A binder to this site on a bacterial DNA-binding helix-turn-helix protein faced a mixed chemical problem: acidic and basic side chains lay among nonpolar ones, so covering the greasy surface also meant accommodating nearby charges. All structures and binding effects described here were model predictions, and experiments might show something different.

Target sequence: MEKEKDINRIKVVLVEKKRTNKWLAEQLGKDPATVSKWCTNTSQPGLETLLEIARVLDVDIKELLNSTRDDVQLVRIQKQ

Starting antibody Fv: VH: QVQLQESGPGLVKPSQTLSLTCSFSGFSLSTDDFWVGWIRQPSGKGLEWLAYIFSDGTTGYNPSLKSRLTISKDTSKNQVSLKITSVTAADTAVYFCARVQIMGFHYWGQGTLVTVSS VL: DIQMTQSTSSLSASVGDRVTITCRASQRIDNLLAWYQQKPGKAVKLLIYYANTLKSGVPSRFSGSGSGTDYTLTISSLQQEDFATYFCQQSESSPYTFGQGTKLEIK

Folding the sequences together gives this model.
Amino acid sequence: MEKEKDINRIKVVLVEKKRTNKWLAEQLGKDPATVSKWCTNTSQPGLETLLEIARVLDVDIKELLNSTRDDVQLVRIQKQ
Amino acid sequence: QVQLQESGPGLVKPSQTLSLTCSFSGFSLSTDDFWVGWIRQPSGKGLEWLAYIFSDGTTGYNPSLKSRLTISKDTSKNQVSLKITSVTAADTAVYFCARVQIMGFHYWGQGTLVTVSS
Amino acid sequence: DIQMTQSTSSLSASVGDRVTITCRASQRIDNLLAWYQQKPGKAVKLLIYYANTLKSGVPSRFSGSGSGTDYTLTISSLQQEDFATYFCQQSESSPYTFGQGTKLEIK
Repeated sequence: MEKEKDINRIKVVLVEKKRTNKWLAEQLGKDPATVSKWCTNTSQPGLETLLEIARVLDVDIKELLNSTRDDVQLVRIQKQ
Repeated sequence: QVQLQESGPGLVKPSQTLSLTCSFSGFSLSTDDFWVGWIRQPSGKGLEWLAYIFSDGTTGYNPSLKSRLTISKDTSKNQVSLKITSVTAADTAVYFCARVQIMGFHYWGQGTLVTVSS
Repeated sequence: DIQMTQSTSSLSASVGDRVTITCRASQRIDNLLAWYQQKPGKAVKLLIYYANTLKSGVPSRFSGSGSGTDYTLTISSLQQEDFATYFCQQSESSPYTFGQGTKLEIK
């Protein structure tokens, strides 16, 4: 299967915070189905909603997005 | 403007079923995401969350009352309803419906008093 | 269930006073706390959500603070229309419990 990397990391952050899709839906006043589509990257929240998600999950908004650059080796080079 | 209005029977006899309706204006149950809940307040007491319903039909109930509660929606009438079976005097309260938006109940109805008495 | 405790059931204060109302959760709720105002015969109004975020249209004299289990609502300069009962509520986990309320009486 040729599939590009997912756009958002909402599900990753939810798992790290030990929160469910339903819990996030409750906090946002959104359908659990809508949140589920975000978590599978079938659809994306708007940017203002993404900011609200970051606040609810207590993370930097950048943690909710996958990097568009190659991640690990660039970070190591910069630290040297 | 989002507005909510409760409607109820006013007086209900013990052991009967209490039926409440919340009507909405300013948003549509058929097209908008929503999370609507019911909260009650016995006279001189605090607020008690009862049940909620999402637009996709998902429901949740306060465990202490779960066996007696049913929440439902009628999208064609833009209404949400709550039923409480086998009522007693302890169910006498003002009943509110409210809509969740970002981390809180941002919109409340004015409440409807229901008295359970012989 | 998370119990929400408002240790003060009633406060008296004068117009212009700074008033602080407290709320304690029985376990950590990580700022998932809202404050509501209730006046007799009126709909409940949301004032503050996420511990310290003021709802649009609420006067700036209202503010919230706290973290973990201990939270406060502050009215910086009390007005005549602030006579009401104030409730906190947690949204960390179902059931979404409320404090018992603090009635603010204007002298």

Residues were numbered sequentially along each chain. Initially, heavy-chain CDR-H1 and CDR-H2 lay against the target loop around Asp31 and the preceding helix, CDR-H3 reached toward target Glu52 and Val56, and the light-chain loops met target Arg19, Trp23, Glu26, Gln27 and Arg55. Each variant was built on and compared with the working design, the best obtained up to that point.

Mutating heavy-chain aspartate 33 to arginine was expected to weaken binding. The arginine replaced a like-charge approach to target Asp31 with a salt bridge, but gave up packing against target Lys30 and hydrogen bonds to Thr34 and the Asp31 backbone. Heavy-chain Tyr52 and Phe54 also lost contacts, and together these losses probably outweighed the charge pairing.

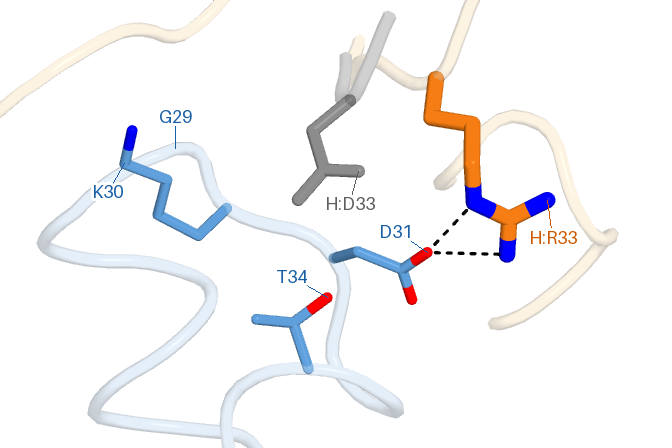
Heavy-chain aspartate 33 to arginine is shown with the old side chain in gray, the new in orange, and target Gly29, Lys30, Asp31 and Thr34 in blue. Dashes in these pictures mark polar contacts in a single prediction; the text goes by what most predictions agree on, which may be fewer bonds.

The light-chain serine 91 to threonine variant was judged about equivalent to the working design in predicted binding. The backbone hydrogen bond to target Gln27 survived while the side-chain bond disappeared, suggesting that the latter contributed little. Serine was retained.

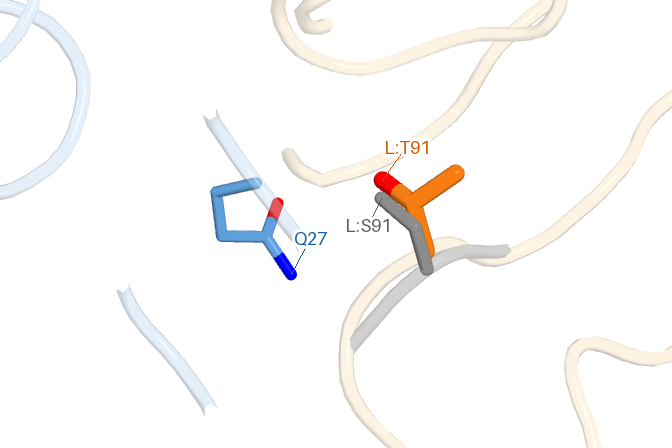
Light-chain serine 91 to threonine is shown beside target Gln27.

With heavy-chain serine 55 to arginine and light-chain tyrosine 49 to glutamate, the modelled interaction suffered severely. Ser55 had hydrogen-bonded to target Asp31 through both backbone and side chain, whereas framework Tyr49 had only grazed target Arg55. The variant could not be placed reliably on the target, and neither mutation could be singled out.

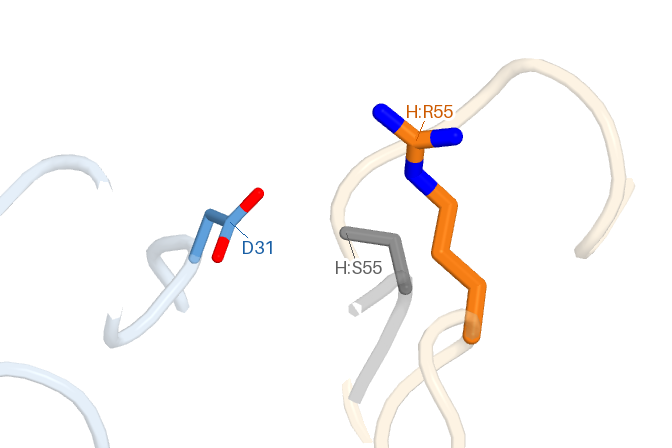
Heavy-chain serine 55 to arginine is shown beside target Asp31.

Once heavy-chain aspartate 33 to glutamine and heavy-chain tyrosine 52 to lysine were introduced, the antibody became a far weaker predicted binder. The pair removed side chains that had hydrogen-bonded to the target at Asp31 and Thr34, and at Lys22 and Glu26, respectively. Disrupting those bonds was a plausible cause, but no dependable structure emerged to confirm it.

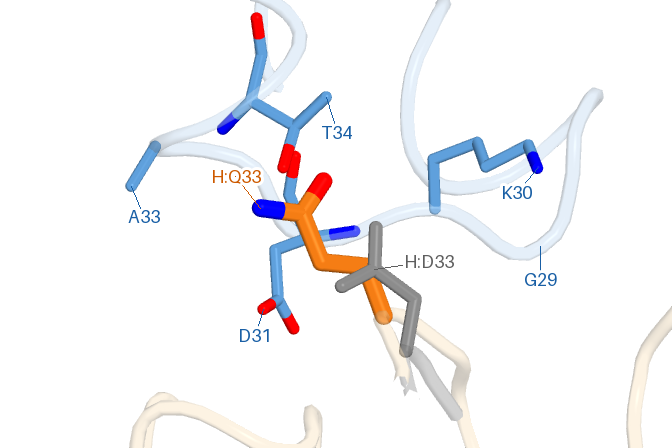
Heavy-chain aspartate 33 to glutamine is overlaid on the earlier design's pose near target Lys30, Asp31 and Thr34.

The heavy-chain valine 100 to threonine variant was predicted to be a much weaker binder than the working design. Valine had rested against target Gly29, and threonine substituted a hydroxyl for one methyl group. An unpaired hydroxyl may have been costly, but the binding mode was uncertain, and the old contact did not explain so large an effect.

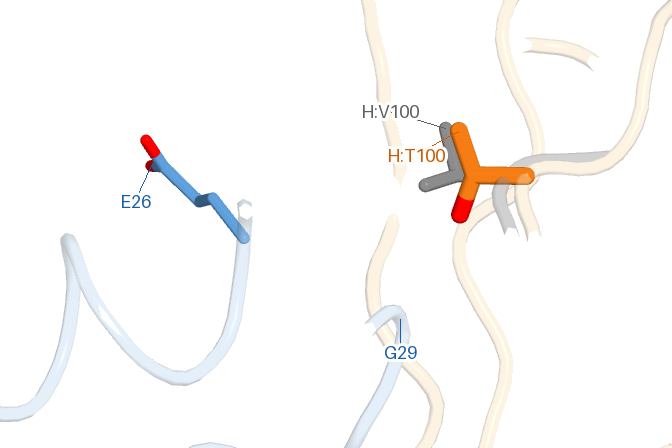
Heavy-chain valine 100 to threonine is overlaid on the earlier design's pose near target Glu26 and Gly29.

Heavy-chain glutamine 101 to methionine was expected to loosen binding. Glutamine had brushed target Leu28, and methionine made only marginal contact with target Gln27, Leu28 and Gly29. Heavy-chain Asp33 lost its packing against target Asp31, suggesting an indirect cost. The starting sequence remained the working design.

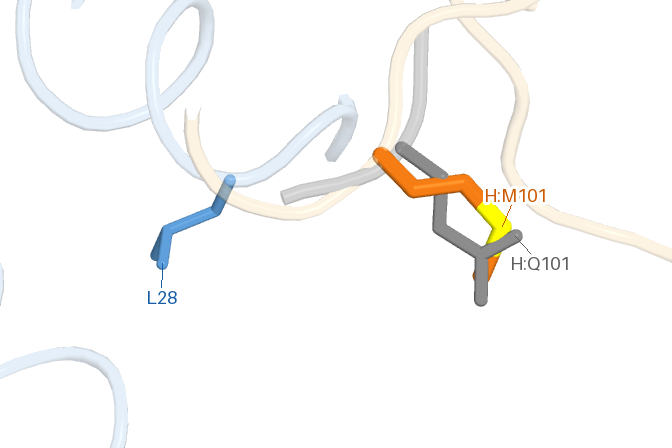
Heavy-chain glutamine 101 to methionine is shown beside target Leu28.

The light-chain leucine 32 to phenylalanine variant was judged better in computed binding and became the working design. The ring kept leucine's contact with target Trp23 and also reached Gln27. This broader packing apparently outweighed the loss of hydrogen bonds from light-chain Tyr50 to the target Arg55 backbone and from the light-chain Ser91 side chain to target Gln27.

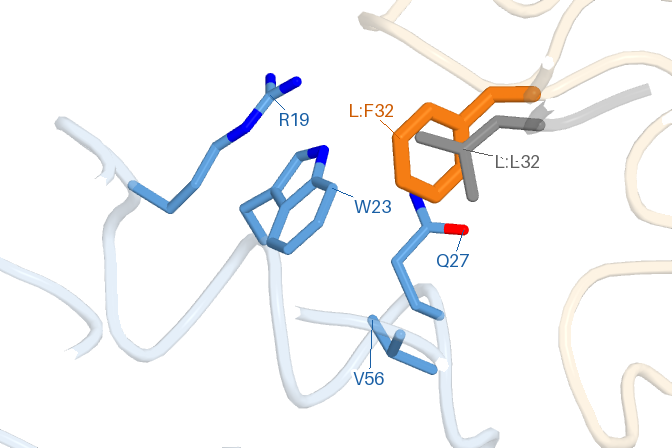
Light-chain leucine 32 to phenylalanine is shown with target Arg19, Trp23, Gln27 and Val56.

With heavy-chain tryptophan 35 to leucine, the predicted interaction benefited, and the mutation was carried forward. Leucine covered target Glu26 and Gly29 as tryptophan had. Heavy-chain Tyr52 gained packing against target Glu26 but lost its hydrogen bond to Lys22, and light-chain Thr53 lost one to target Arg55. The smaller side chain may have let its neighbours settle around Glu26.

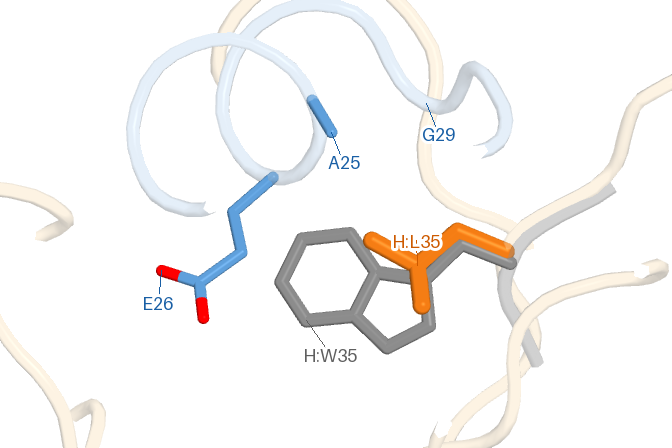
Heavy-chain tryptophan 35 to leucine is shown with target Ala25, Glu26 and Gly29.

Once light-chain glutamate 92 to tyrosine was introduced, modelled binding was neither appreciably tighter nor weaker. A salt bridge to target Arg19 gave way to packing and a backbone hydrogen bond with that residue, while the backbone bond to target Trp23 persisted. The exchange appeared roughly even, and glutamate was kept.

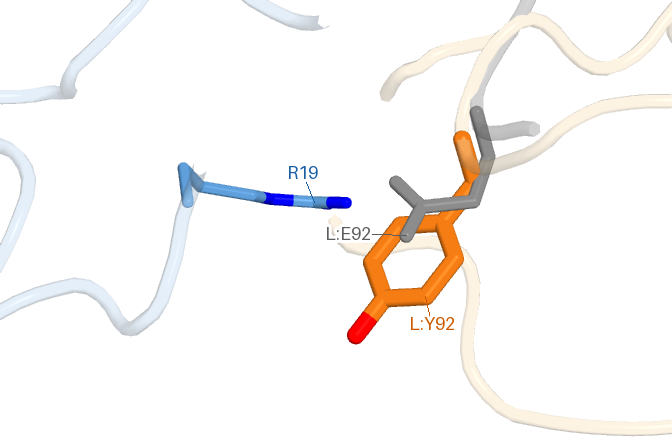
Light-chain glutamate 92 to tyrosine is shown beside target Arg19.

The variant combining heavy-chain aspartate 33 to leucine with light-chain tyrosine 50 to aspartate was, by prediction, far the weaker binder, and its placement was unresolved. Leucine could not supply aspartate's side-chain hydrogen bonds to the target. Tyr50 had skimmed target Arg55 and Asp58, so an acid there might have been repelled by Asp58. Either mutation could have been responsible.

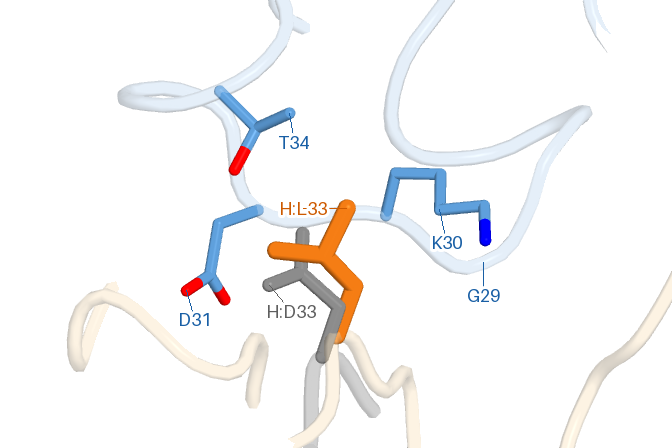
Heavy-chain aspartate 33 to leucine is overlaid on the earlier design's pose near target Lys30, Asp31 and Thr34.

Light-chain aspartate 30 to asparagine together with light-chain tyrosine 96 to tryptophan was expected to tighten binding, and both entered the working design. Asp30 by then had no stable partner, and asparagine only grazed target Arg19. Tryptophan replaced tyrosine's hydrogen bond to target Glu26 with packing. Heavy-chain Tyr52 and Thr59 gained contacts with target Lys22, as did heavy-chain Asp56 with target Ala33, while heavy-chain Val100 lost its packing on target Gly29. The gain may have reflected this wider adjustment and could not be assigned to either mutation.

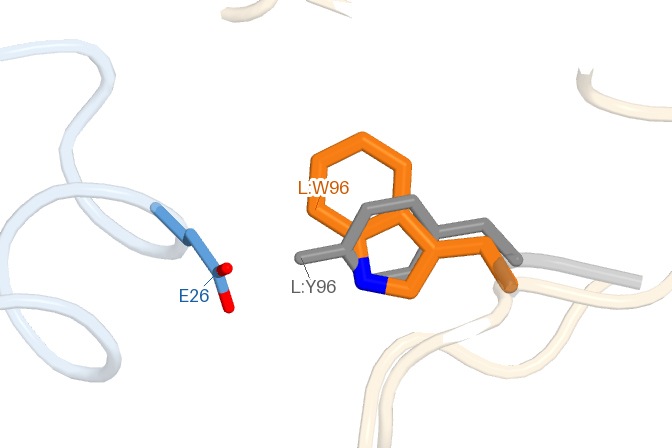
Light-chain tyrosine 96 to tryptophan is shown beside target Glu26.

The light-chain serine 91 to methionine variant was judged comparable in predicted binding and was not adopted. Serine had regained its side-chain hydrogen bond to target Gln27, and methionine, like threonine earlier, kept only the backbone bond. The side-chain bond again seemed dispensable.

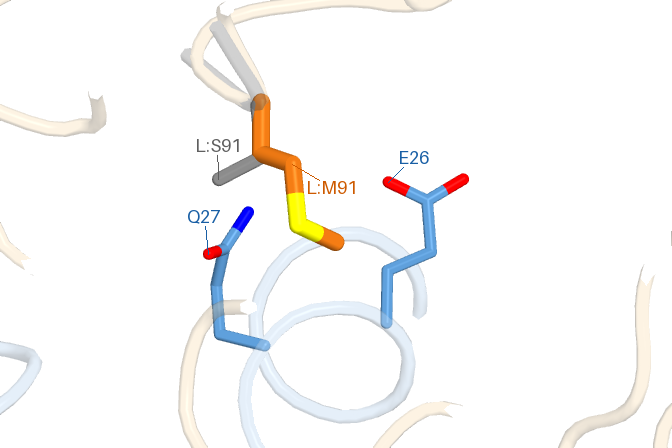
Light-chain serine 91 to methionine is shown with target Glu26 and Gln27.

With heavy-chain isoleucine 102 to arginine and light-chain phenylalanine 32 to isoleucine, the computed interaction suffered. Arginine lay against target Glu52, as isoleucine had, without forming a salt bridge. Light-chain Ile32 still met target Trp23 and Gln27 but missed Val56, which phenylalanine reached in the working design. That shortfall may have contributed, although the mutations were not separated.

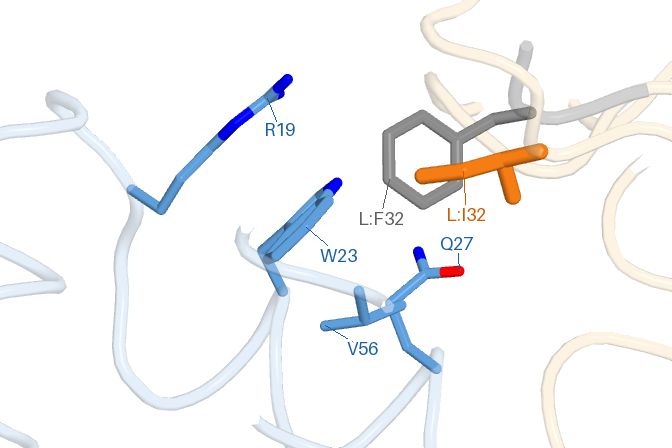
Light-chain phenylalanine 32 to isoleucine is shown with target Arg19, Trp23, Gln27 and Val56.

Once light-chain phenylalanine 32 to tryptophan was introduced, the antibody became a weaker predicted binder, so phenylalanine stayed. Both rings contacted target Trp23, Gln27 and Val56, leaving no clear local explanation. The extra bulk may have shifted the interface, since heavy-chain Thr59 lost its backbone hydrogen bond to target Lys22 while heavy-chain Met103 gained contact with target Arg55.

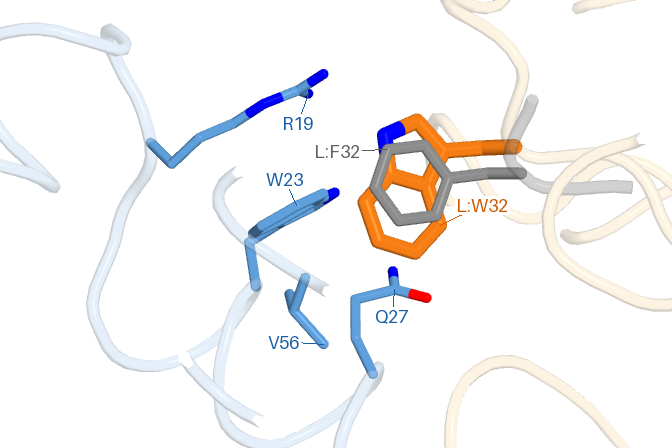
Light-chain phenylalanine 32 to tryptophan is shown with target Arg19, Trp23, Gln27 and Val56.

The light-chain glutamate 92 to aspartate variant was predicted to bind about as well as the working design, which was left unchanged. The shorter acid preserved the salt bridge to target Arg19 and the backbone hydrogen bond to Trp23. An added backbone bond to Arg19 brought no evident advantage.

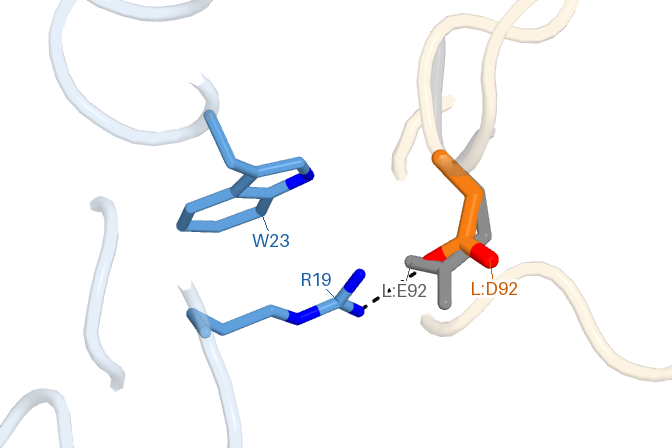
Light-chain glutamate 92 to aspartate is shown with target Arg19 and Trp23.

Heavy-chain valine 100 to arginine combined with light-chain glutamate 92 to tyrosine was expected to leave binding about as tight, and neither was kept. Valine had by then only skirted target Glu26 and Gly29, whereas arginine hydrogen-bonded to the Glu26 backbone and to Gln27. Tyrosine again traded the salt bridge with target Arg19 for packing. Heavy-chain position 100 thus tolerated a polar residue in this setting, perhaps because arginine reached partners that the shorter threonine could not.

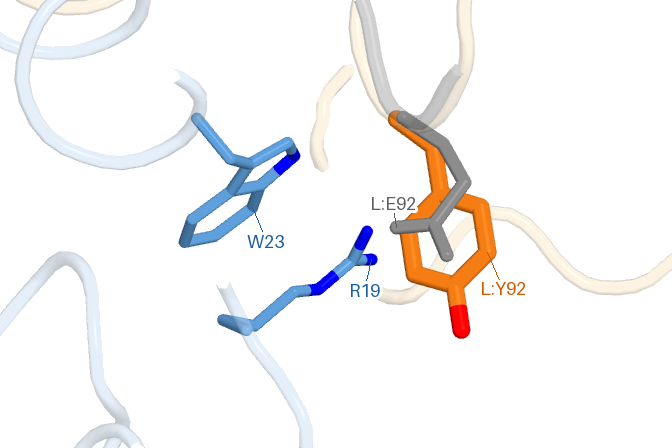
Light-chain glutamate 92 to tyrosine is shown with target Arg19 and Trp23.

The best design overall carried heavy-chain tryptophan 35 to leucine and the light-chain mutations aspartate 30 to asparagine, leucine 32 to phenylalanine and tyrosine 96 to tryptophan. It was predicted to bind far better than the starting antibody, through a confidently modelled interface.

Final sequence: VH: QVQLQESGPGLVKPSQTLSLTCSFSGFSLSTDDFLVGWIRQPSGKGLEWLAYIFSDGTTGYNPSLKSRLTISKDTSKNQVSLKITSVTAADTAVYFCARVQIMGFHYWGQGTLVTVSS VL: DIQMTQSTSSLSASVGDRVTITCRASQRINNFLAWYQQKPGKAVKLLIYYANTLKSGVPSRFSGSGSGTDYTLTISSLQQEDFATYFCQQSESSPWTFGQGTKLEIK

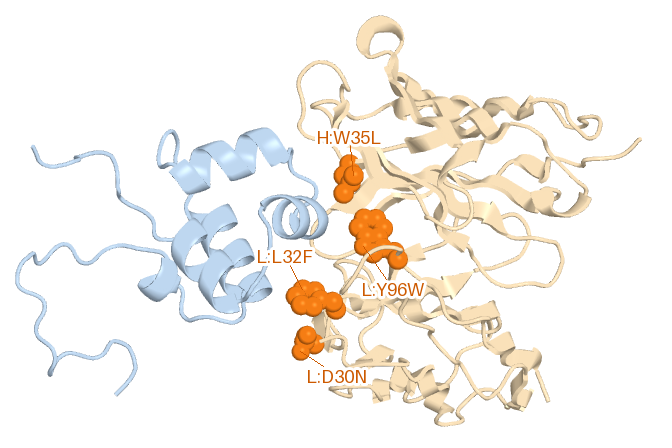
The final complex is shown with the target in pale blue, the binder in pale orange, and side chains differing from the start as orange spheres.

Overall, the predictions favored well-sized nonpolar side chains against the target helices and short hydrogen-bonding ones around target Asp31. Light-chain position 32, facing target Trp23, Gln27 and Val56, did best with phenylalanine rather than leucine or tryptophan. Around target Glu26, the preferred arrangement was heavy-chain Leu35, Tyr52 and Phe54 with light-chain Trp96, the last tested only alongside light-chain Asn30. Heavy-chain Asp33, Ser55 and Asp56 held the Asp31 loop, and the backbones of heavy-chain Met103 and light-chain Ser91 engaged target Gln27. Light-chain positions 91 and 92 accepted varied side chains while keeping their backbone bonds.

The predictions argued against trading the hydrogen bonds of heavy-chain Asp33 for simple charge complementarity, and against threonine at heavy-chain position 100 or methionine at 101. New charges at heavy-chain positions 52, 55 and 102 or light-chain positions 49 and 50 also warranted caution, although each was seen only alongside another mutation.